Interviewer: The target is a PilZ domain-containing protein from Leptospira: MRERRQSERIYSEELCKFKVIIRSSTSVFNGFIMNISDIGVAVVSTIQSEDNIIVGEVISGQIQFPDSWDKLKFDGVIARKDYVSNDDCDSLILGIKFSNRITLPPNILKLALFVGGR

The starting antibody Fv, numbered sequentially along its heavy chain (HC) and light chain (LC), is: VH: QVQLVQSGAEVKKPGASVKVSCKASGYSFLLYSIHWVRQAPGQGLEWMGYILAPTGETEYNQKFKDRVTMTRDTSTSTVYMELSSLRSEDTAVYYCARGYLYPSSLRYWGQGTLVTVSS VL: DVVMTQSPLSLPVTLGQPASISCRSSQSLLSKIGNSMLHWFQQRPGQSPRRLIYKASNRDSGVPDRFSGSGSGTDFTLKISRVEAEDVGVYYCSQSLHSPTTFGGGTKVEIK

A model of the two together, with the target as the first chain:
């Protein structure tokens, strides 16, 4: 049934269509979803984004849906902060643990149903 | 084998518009941006702006902001650049180039599209 | 906008001799993790630009080892250790740290 695989993180290229805005006490980050579950989200942004955010910091955020005014608001904690460098750019990856389990919207949940190789 | 293939050369009169296409293949279109860079005859490279493939968000060079529109079609992996109110100084080769989702270096370039604006 | 200044504008060279091209930016190109976001492009006559060097000193795959980049922050150099006939063209530097992306004015390399 629904939990044979459990509520695991969803990985899909389509997640780049969902923009994430994260607000800390000192800065605002914009990024894109790398993966998401009902308990957390991984977000990628450029290094030149404001970077006063630290692991353990409480933040608020929102996920903006593609082609819609709809938003999914959340509160969370920065659980992980990684820098990644490649031949195109320098990037910042933030791992966020939601303060409360969220209900993933249908347009995100459907991405798990269409992943090949189940 | 990343490939960016652009539409063919165009001849336009002053005051007209031109729309150049850039079809991407060989990579995950939604993970990248497409930049547009133009080059007037005998001149250097001039960045015009970019569009993010996943969201359609754009950033334009202020020089062109009033006249340029970039769009994309994710179903065909194609980006379009439209330049309106053409002038003779808009005669140039227009290139598309792939970047990452934000400012990045431009490794892969299309073959270029010559746009000639003449009376 | 960040101004990218190249010198010389024209560089006639003898086959087999070294060539050196300078690029200076009006602002630092260092990212927070210490990479210089400065890139070098070659444009052969009638062709699209080709990236040679990314992040100041990293040679792209398939680029001959006679090409090297150096510098950090604001001052950068592209060197060709032994110029070959196929190296004729215009070379551009570009920065990708500050919005908008900007290019140097180009350096035309010719065989004299």
């Amino acid at each position: 049934m629904r939990e044979r695989r459990q509520s695991e993180r969803i990985y899909s290229e389509e997640l780049c269509k969902f923009k994430v805005i994260i607000r800390s006490s000192t800065s605002v980050f914009n990024g894109f979803i790398m993966n998401i579950s009902d308990i957390g989200v991984a977000v990628v942004s450029t290094i030149q984004s404001e970077d006063n955010i630290i692991v353990g910091e409480v933040i608020s955020g929102q996920i903006q849906f593609p082609d819609s005014w709809d938003k999914l608001k959340f509160d969370g904690v920065i659980a992980r902060k990684d820098y990644v460098s490649n031949d195109d750019c320098d990037s910042l990856i933030l791992g966020i643990k939601f303060s409360n389990r969220i209900t993933l919207p249908p347009n995100i949940l459907k991405l798990a149903l269409f992943v090949g190789g189940r | 084998q990343v490939q960016l293939v652009q539409s063919g050369a165009e001849v336009k009169k002053p005051g007209a518009s031109v729309k150049v296409s850039c079809k991407a293949s060989g990579y995950s279109f939604l993970l990248y941006s497409i930049h547009w860079v133009r080059q007037a005859p005998g001149q250097g490279l001039e960045w015009m702006g970019y569009i993010l493939a996943p969201t359609g968000e754009t950033e334009y060079n202020q020089k062109f902001k009033d006249r340029v529109t970039m769009t994309r079609d994710t179903s065909t992996s194609t980006v379009y650049m439209e330049l309106s109110s053409l002038r003779s100084e808009d005669t140039a080769v227009y290139y598309c180039a792939r970047g990452y989702l934000y400012p990045s270096s431009l490794r892969y370039w299309g073959q270029g599209t010559l746009v000639t604006v003449s009376s | 906008d960040v101004v990218m200044t190249q010198s010389p504008l024209s560089l006639p060279v003898t086959l087999g001799q070294p060539a050196s091209i300078s690029c200076r930016s009006s602002q630092s190109l260092l990212s927070k993790i210490g990479n210089s976001m400065l890139h070098w492009f070659q444009q052969r006559p009638g062709q699209s630009p080709r990236r040679l060097i990314y992040k100041a000193s990293n040679r792209d795959s398939g680029v001959p080892d006679r090409f090297s980049g150096s510098g950090s922050g604001t001052d950068f150099t592209l060197k060709i250790s032994r110029v070959e006939a196929e190296d004729v063209g215009v070379y551009y530097c570009s920065q990708s740290l500050h919005s908008p992306t900007t290019f140097g004015g180009g350096t035309k390399v010719e065989i004299k």

Structures and outcomes are computed rather than measured, with each mutation's effect inferred from a modelled interface.

What happens to binding with LC I33->R + LC K55->Q?

Designer: It probably deteriorates sharply. In the starting design, LC I33 rests against target I47, Y83 and D90, while LC K55 hydrogen-bonds to target S85 and the N86 and C89 backbone and salt-bridges to D90. The mutant cannot be placed reliably, so its contacts are unknown. The starting design remains the parent.

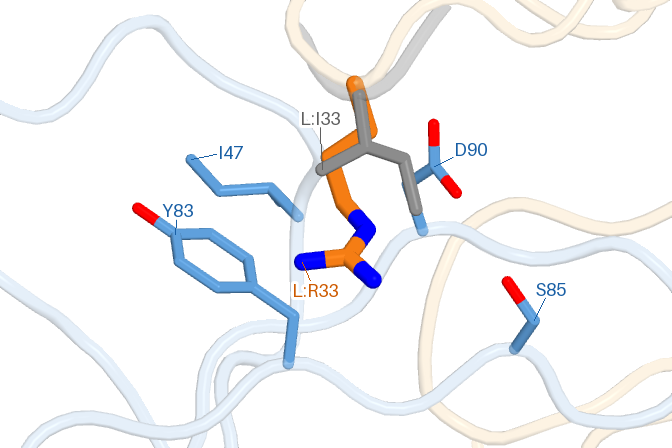
LC I33->R near target I47, Y83 and D90, with the old side chain gray, the new one orange and target residues blue. Throughout, dashed lines are the polar contacts of just the one model drawn; only those that persist from model to model count as bonds in the text.

Interviewer: Does HC P54->N + HC Y102->R compromise binding?

Designer: No, it's a predicted improvement and becomes the parent. In CDR-H2, proline only lay against target C16 and K17; asparagine hydrogen-bonds to the C16 backbone and touches F32. In CDR-H3, tyrosine leaned on target S45, T46 and C89; arginine hydrogen-bonds to S91 and the S45 backbone. HC R98 also gains a salt bridge to target D88. The added polar bonds plausibly help, though neither mutation can be credited alone.

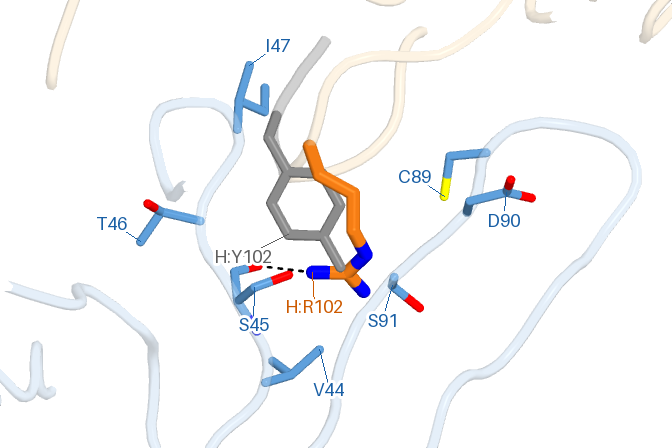
HC Y102->R beside target S45, I47, C89 and S91.

Interviewer: Is it true that HC S28->G + HC L101->Y leaves binding unaffected?

Designer: Yes, essentially, in the prediction, so the parent stays. Glycine gives up serine's hydrogen bond to target E13. Tyrosine keeps leucine's contact with target F32 but loses a backbone bond to I47. Neither bond seems essential.

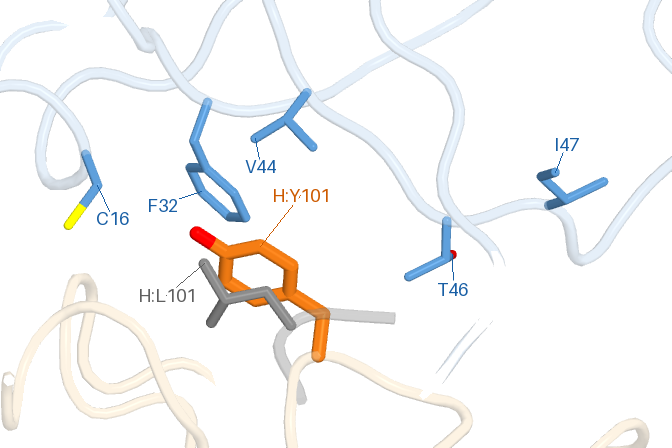
HC L101->Y near target F32 and I47.

Interviewer: How does binding respond to HC E57->Y + LC N35->T?

Designer: It probably falls steeply, and the pair is dropped. HC E57 salt-bridges to target K19, and LC N35 hydrogen-bonds to target S85 and D90. Tyrosine lacks the charge, and threonine may be too short, but no dependable complex emerges to check either idea.

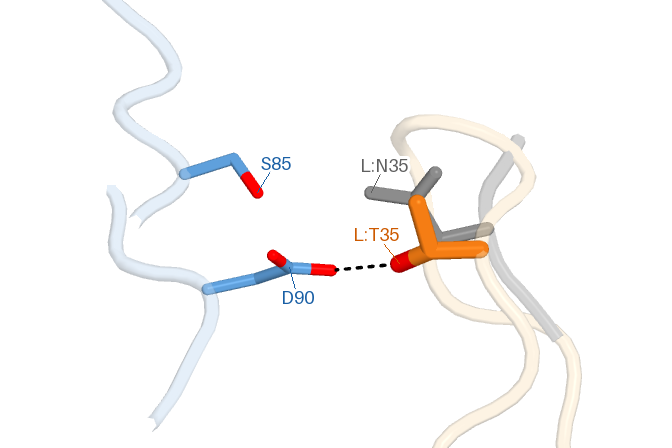
LC N35->T beside target S85 and D90.

Interviewer: Does HC Y100->F + LC I33->V weaken binding?

Designer: Yes, the model expects it to, so the parent stands. Phenylalanine still touches target C89, and valine still meets Y83 and D90. Nearby, HC R102 loses target S91 and HC S104 loses D88. The smaller valine may fit less snugly, but the mutated residues' contacts don't explain the decline.

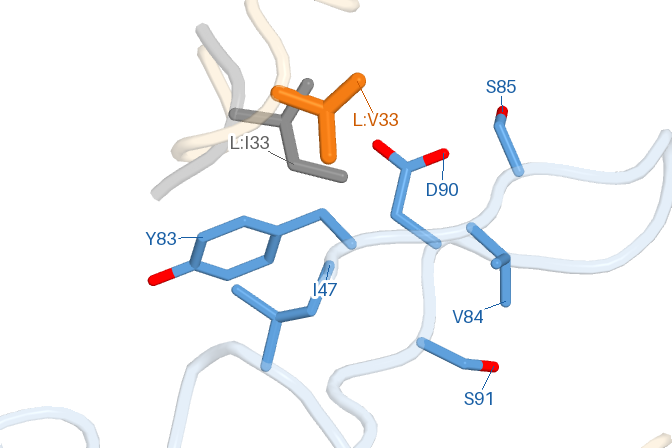
LC I33->V near target Y83 and D90.

Interviewer: Would HC N54->H + HC R102->Y leave binding unchanged?

Designer: No, predicted binding drops, and neither is kept. Histidine preserves the bond to the target C16 backbone. The restored tyrosine, however, only grazes target T46, giving up arginine's hydrogen bonds, and the salt bridge from HC R98 to target D88 disappears. New hydrogen bonds to D88 apparently don't compensate.

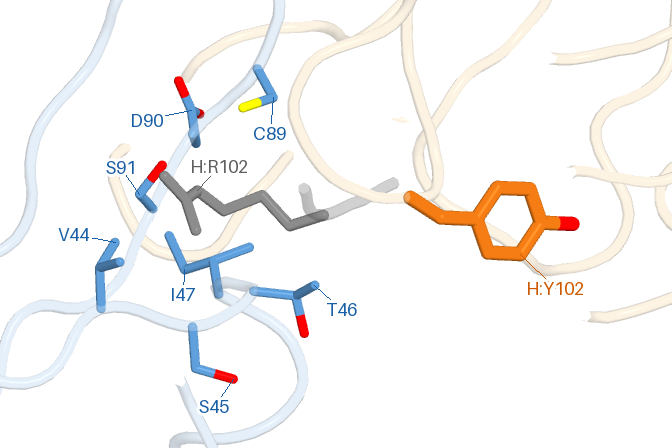
HC R102->Y beside target S45, T46 and S91.

Interviewer: What does HC Y100->F + HC S105->T do to binding?

Designer: It probably stays level, so the parent is unchanged. Phenylalanine keeps target C89, and threonine retains serine's bonds to the target D87 and D88 backbone while adding contact with D88. HC R102 again loses target S91, here without evident cost. That points to LC I33->V as the likelier problem in round five.

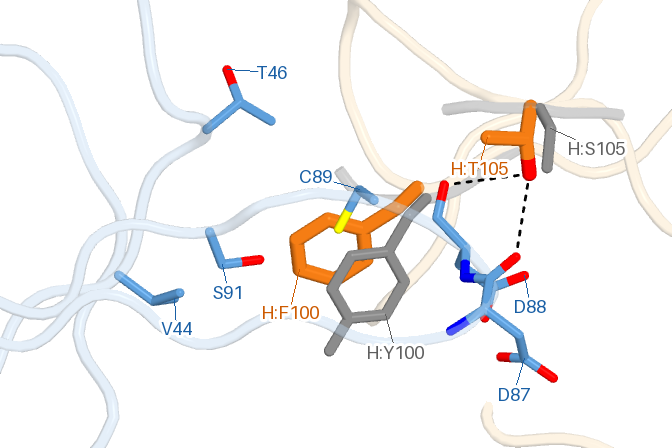
HC Y100->F + HC S105->T near target D87, D88 and C89.

Interviewer: Does HC T55->I + HC P103->N hurt binding?

Designer: No, predicted binding improves, making this the new parent. Isoleucine keeps threonine's contact with target F32 and adds K17, whose long aliphatic stem suits a hydrophobic neighbour. Asparagine trades proline's contact with target I47 for contact with C89 and a hydrogen bond to the D90 backbone. HC L101 also settles against target S45 and T46, while HC R102 leaves C89 and S91. Either mutation could be responsible.

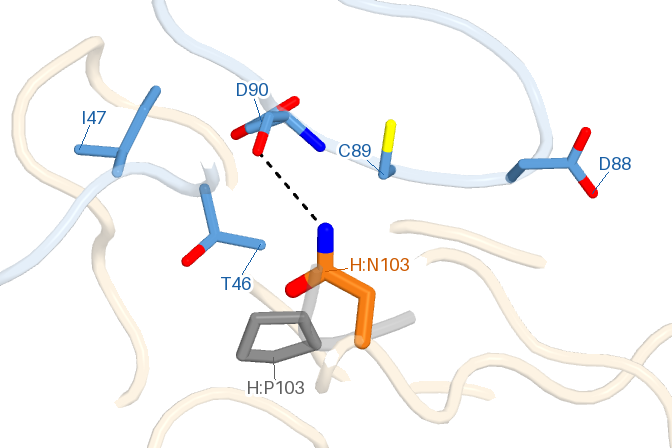
HC P103->N near target I47, C89 and D90.

Interviewer: Is binding indifferent to HC S28->T + HC Y100->P?

Designer: No, it's expected to drop, so the parent stays. Threonine keeps the bond to target E13, and proline keeps target C89 while adding D88. But HC L101 loses target S45 and T46, and HC N103 loses C89. Proline's constrained backbone may be reshaping CDR-H3.

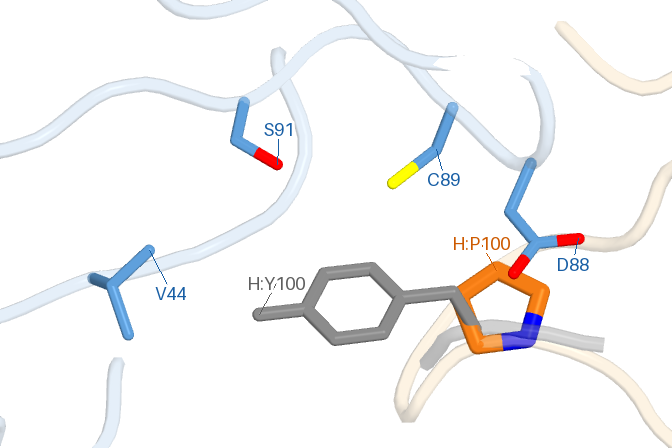
HC Y100->P beside target D88 and C89.

Interviewer: What happens with HC L31->P + HC I55->V?

Designer: Binding probably holds steady, and the parent is retained. Leucine lay against target E13 and C16, whereas proline only brushes C16. Valine reaches target K17 and F32 as isoleucine did, so a smaller hydrophobic side chain seems sufficient there.

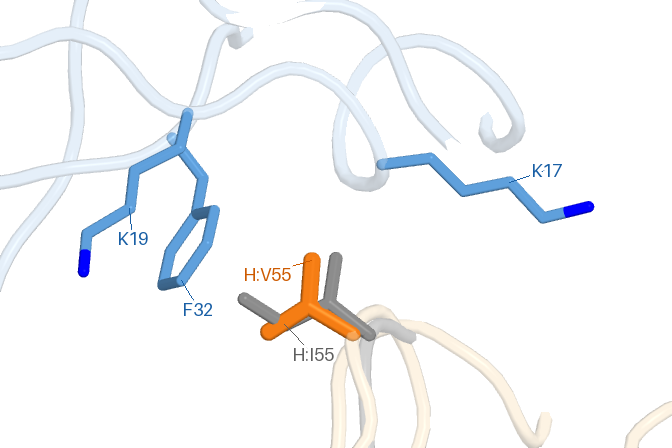
HC I55->V near target K17 and F32.

Interviewer: Does HC A53->L + HC N103->R compromise binding?

Designer: Yes, in the prediction, and both are discarded. HC position 53 makes no lasting target contact either way. Arginine abandons asparagine's contacts with target C89 and D90 for T46. HC R102 now sits near target K19, a like charge, and HC R98 loses target D88. The longer side chain may displace the loop, though an indirect effect of the leucine remains possible.

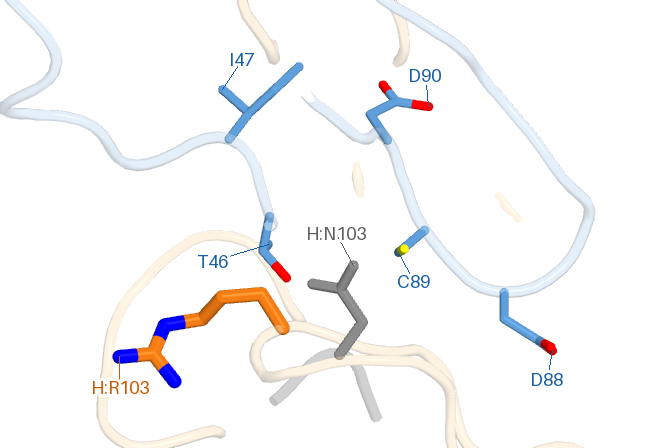
HC N103->R near target T46, C89 and D90.

Interviewer: Would HC R98->N + LC K55->Q leave binding unaffected?

Designer: No, predicted binding plunges, so the parent stands. Both positive charges go, along with their salt bridges to target D88 and D90. Asparagine makes no stable contact, and glutamine swaps lysine's hydrogen bonds for one to the target D88 backbone. Neutral amides seem poor substitutes beside this acidic stretch. Both rounds with LC K55->Q fare very badly, though it never appears alone.

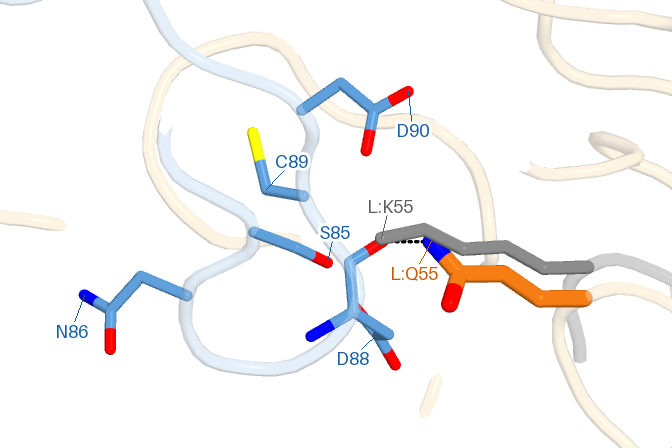
LC K55->Q near target S85, N86, D88 and D90.

Interviewer: How does binding fare with HC I55->L + HC Y100->Q?

Designer: It probably stays level, and the parent carries on. Leucine keeps target K17 and F32 and adds K19. Glutamine keeps target C89 and gains hydrogen bonds to N86 and D88. Meanwhile HC L52 and HC N54 lose target F32, so gains and losses may cancel. HC position 100 apparently needn't be aromatic.

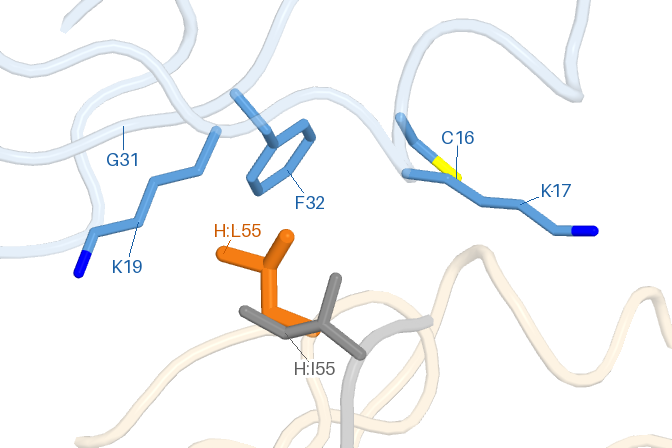
HC I55->L beside target K17, K19 and F32.

Interviewer: Does HC L31->H + HC N54->W impair binding?

Designer: Yes, severely, according to the model, and neither is kept. Histidine retains leucine's contacts and adds a bond to the target E13 backbone, while tryptophan still bonds to the C16 backbone. Yet HC L52 and HC I55 lose target F32, and HC R98 loses D88. The bulky ring may crowd out its neighbours, although the histidine could contribute.

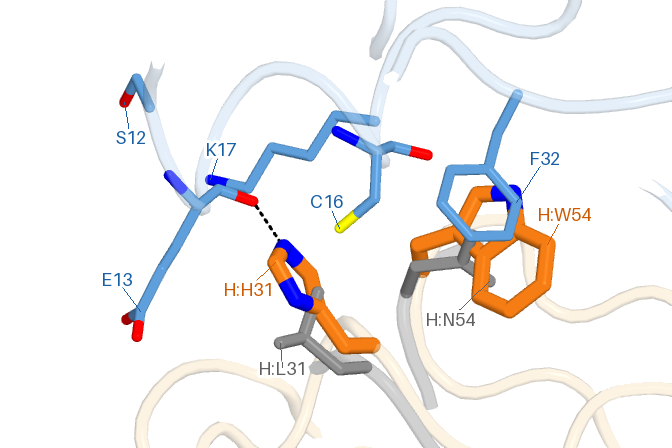
HC L31->H + HC N54->W near target E13, C16, K17 and F32.

Interviewer: Is it true that HC S28->T + HC S105->T leaves binding unaffected?

Designer: Yes, predicted binding is essentially the same, so the parent stays. The threonines preserve the serines' hydrogen bonds to target E13 and the D88 backbone, and their methyl groups appear to add contact without benefit. This also makes proline the likelier cause of the drop in round nine.

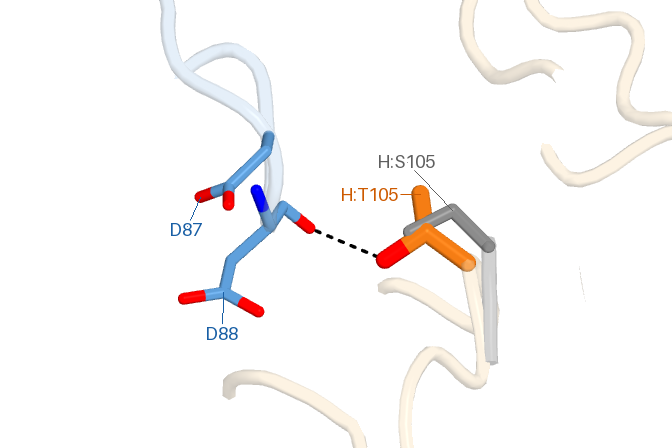
HC S105->T beside target D87 and D88.

Interviewer: Which design comes out best overall?

Designer: The round-eight parent, carrying HC P54->N + HC T55->I + HC Y102->R + HC P103->N. It has a confidently modelled interface and far better predicted binding than the start. Its sequence is: VH: QVQLVQSGAEVKKPGASVKVSCKASGYSFLLYSIHWVRQAPGQGLEWMGYILANIGETEYNQKFKDRVTMTRDTSTSTVYMELSSLRSEDTAVYYCARGYLRNSSLRYWGQGTLVTVSS VL: DVVMTQSPLSLPVTLGQPASISCRSSQSLLSKIGNSMLHWFQQRPGQSPRRLIYKASNRDSGVPDRFSGSGSGTDFTLKISRVEAEDVGVYYCSQSLHSPTTFGGGTKVEIK

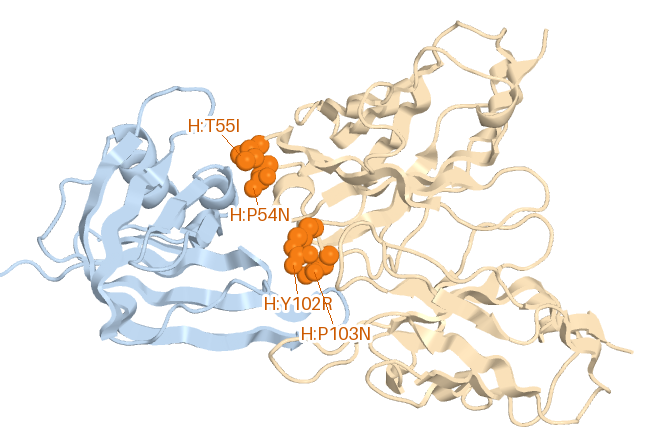
The final complex, with the target pale blue, the binder pale orange and side chains that differ from the start as orange spheres.

Interviewer: What does this target want from a binder?

Designer: The predictions favor positive charges and hydrogen-bond donors around the target's acidic S85 to D90 stretch. LC K55 pairs with target D90, HC R98 with D88 and HC R107 with D87, supported by LC N35 and HC N103. Beside them, they favor isoleucine at LC 33, against target I47 and Y83, and arginine over tyrosine at HC 102.

Around target C16, K17, K19 and F32, they favor a compact hydrogen-bonding asparagine at HC 54, an aliphatic residue at HC 55 and glutamate at HC 57. HC 28 and HC 105 tolerate small changes, and HC 100 accepts phenylalanine or glutamine.

They argue against neutralizing the salt bridges, shortening LC I33 or LC N35, large rings at HC 54, proline at HC 100 and arginine at HC 103. Because mutations come in pairs, each single-position preference remains an inference.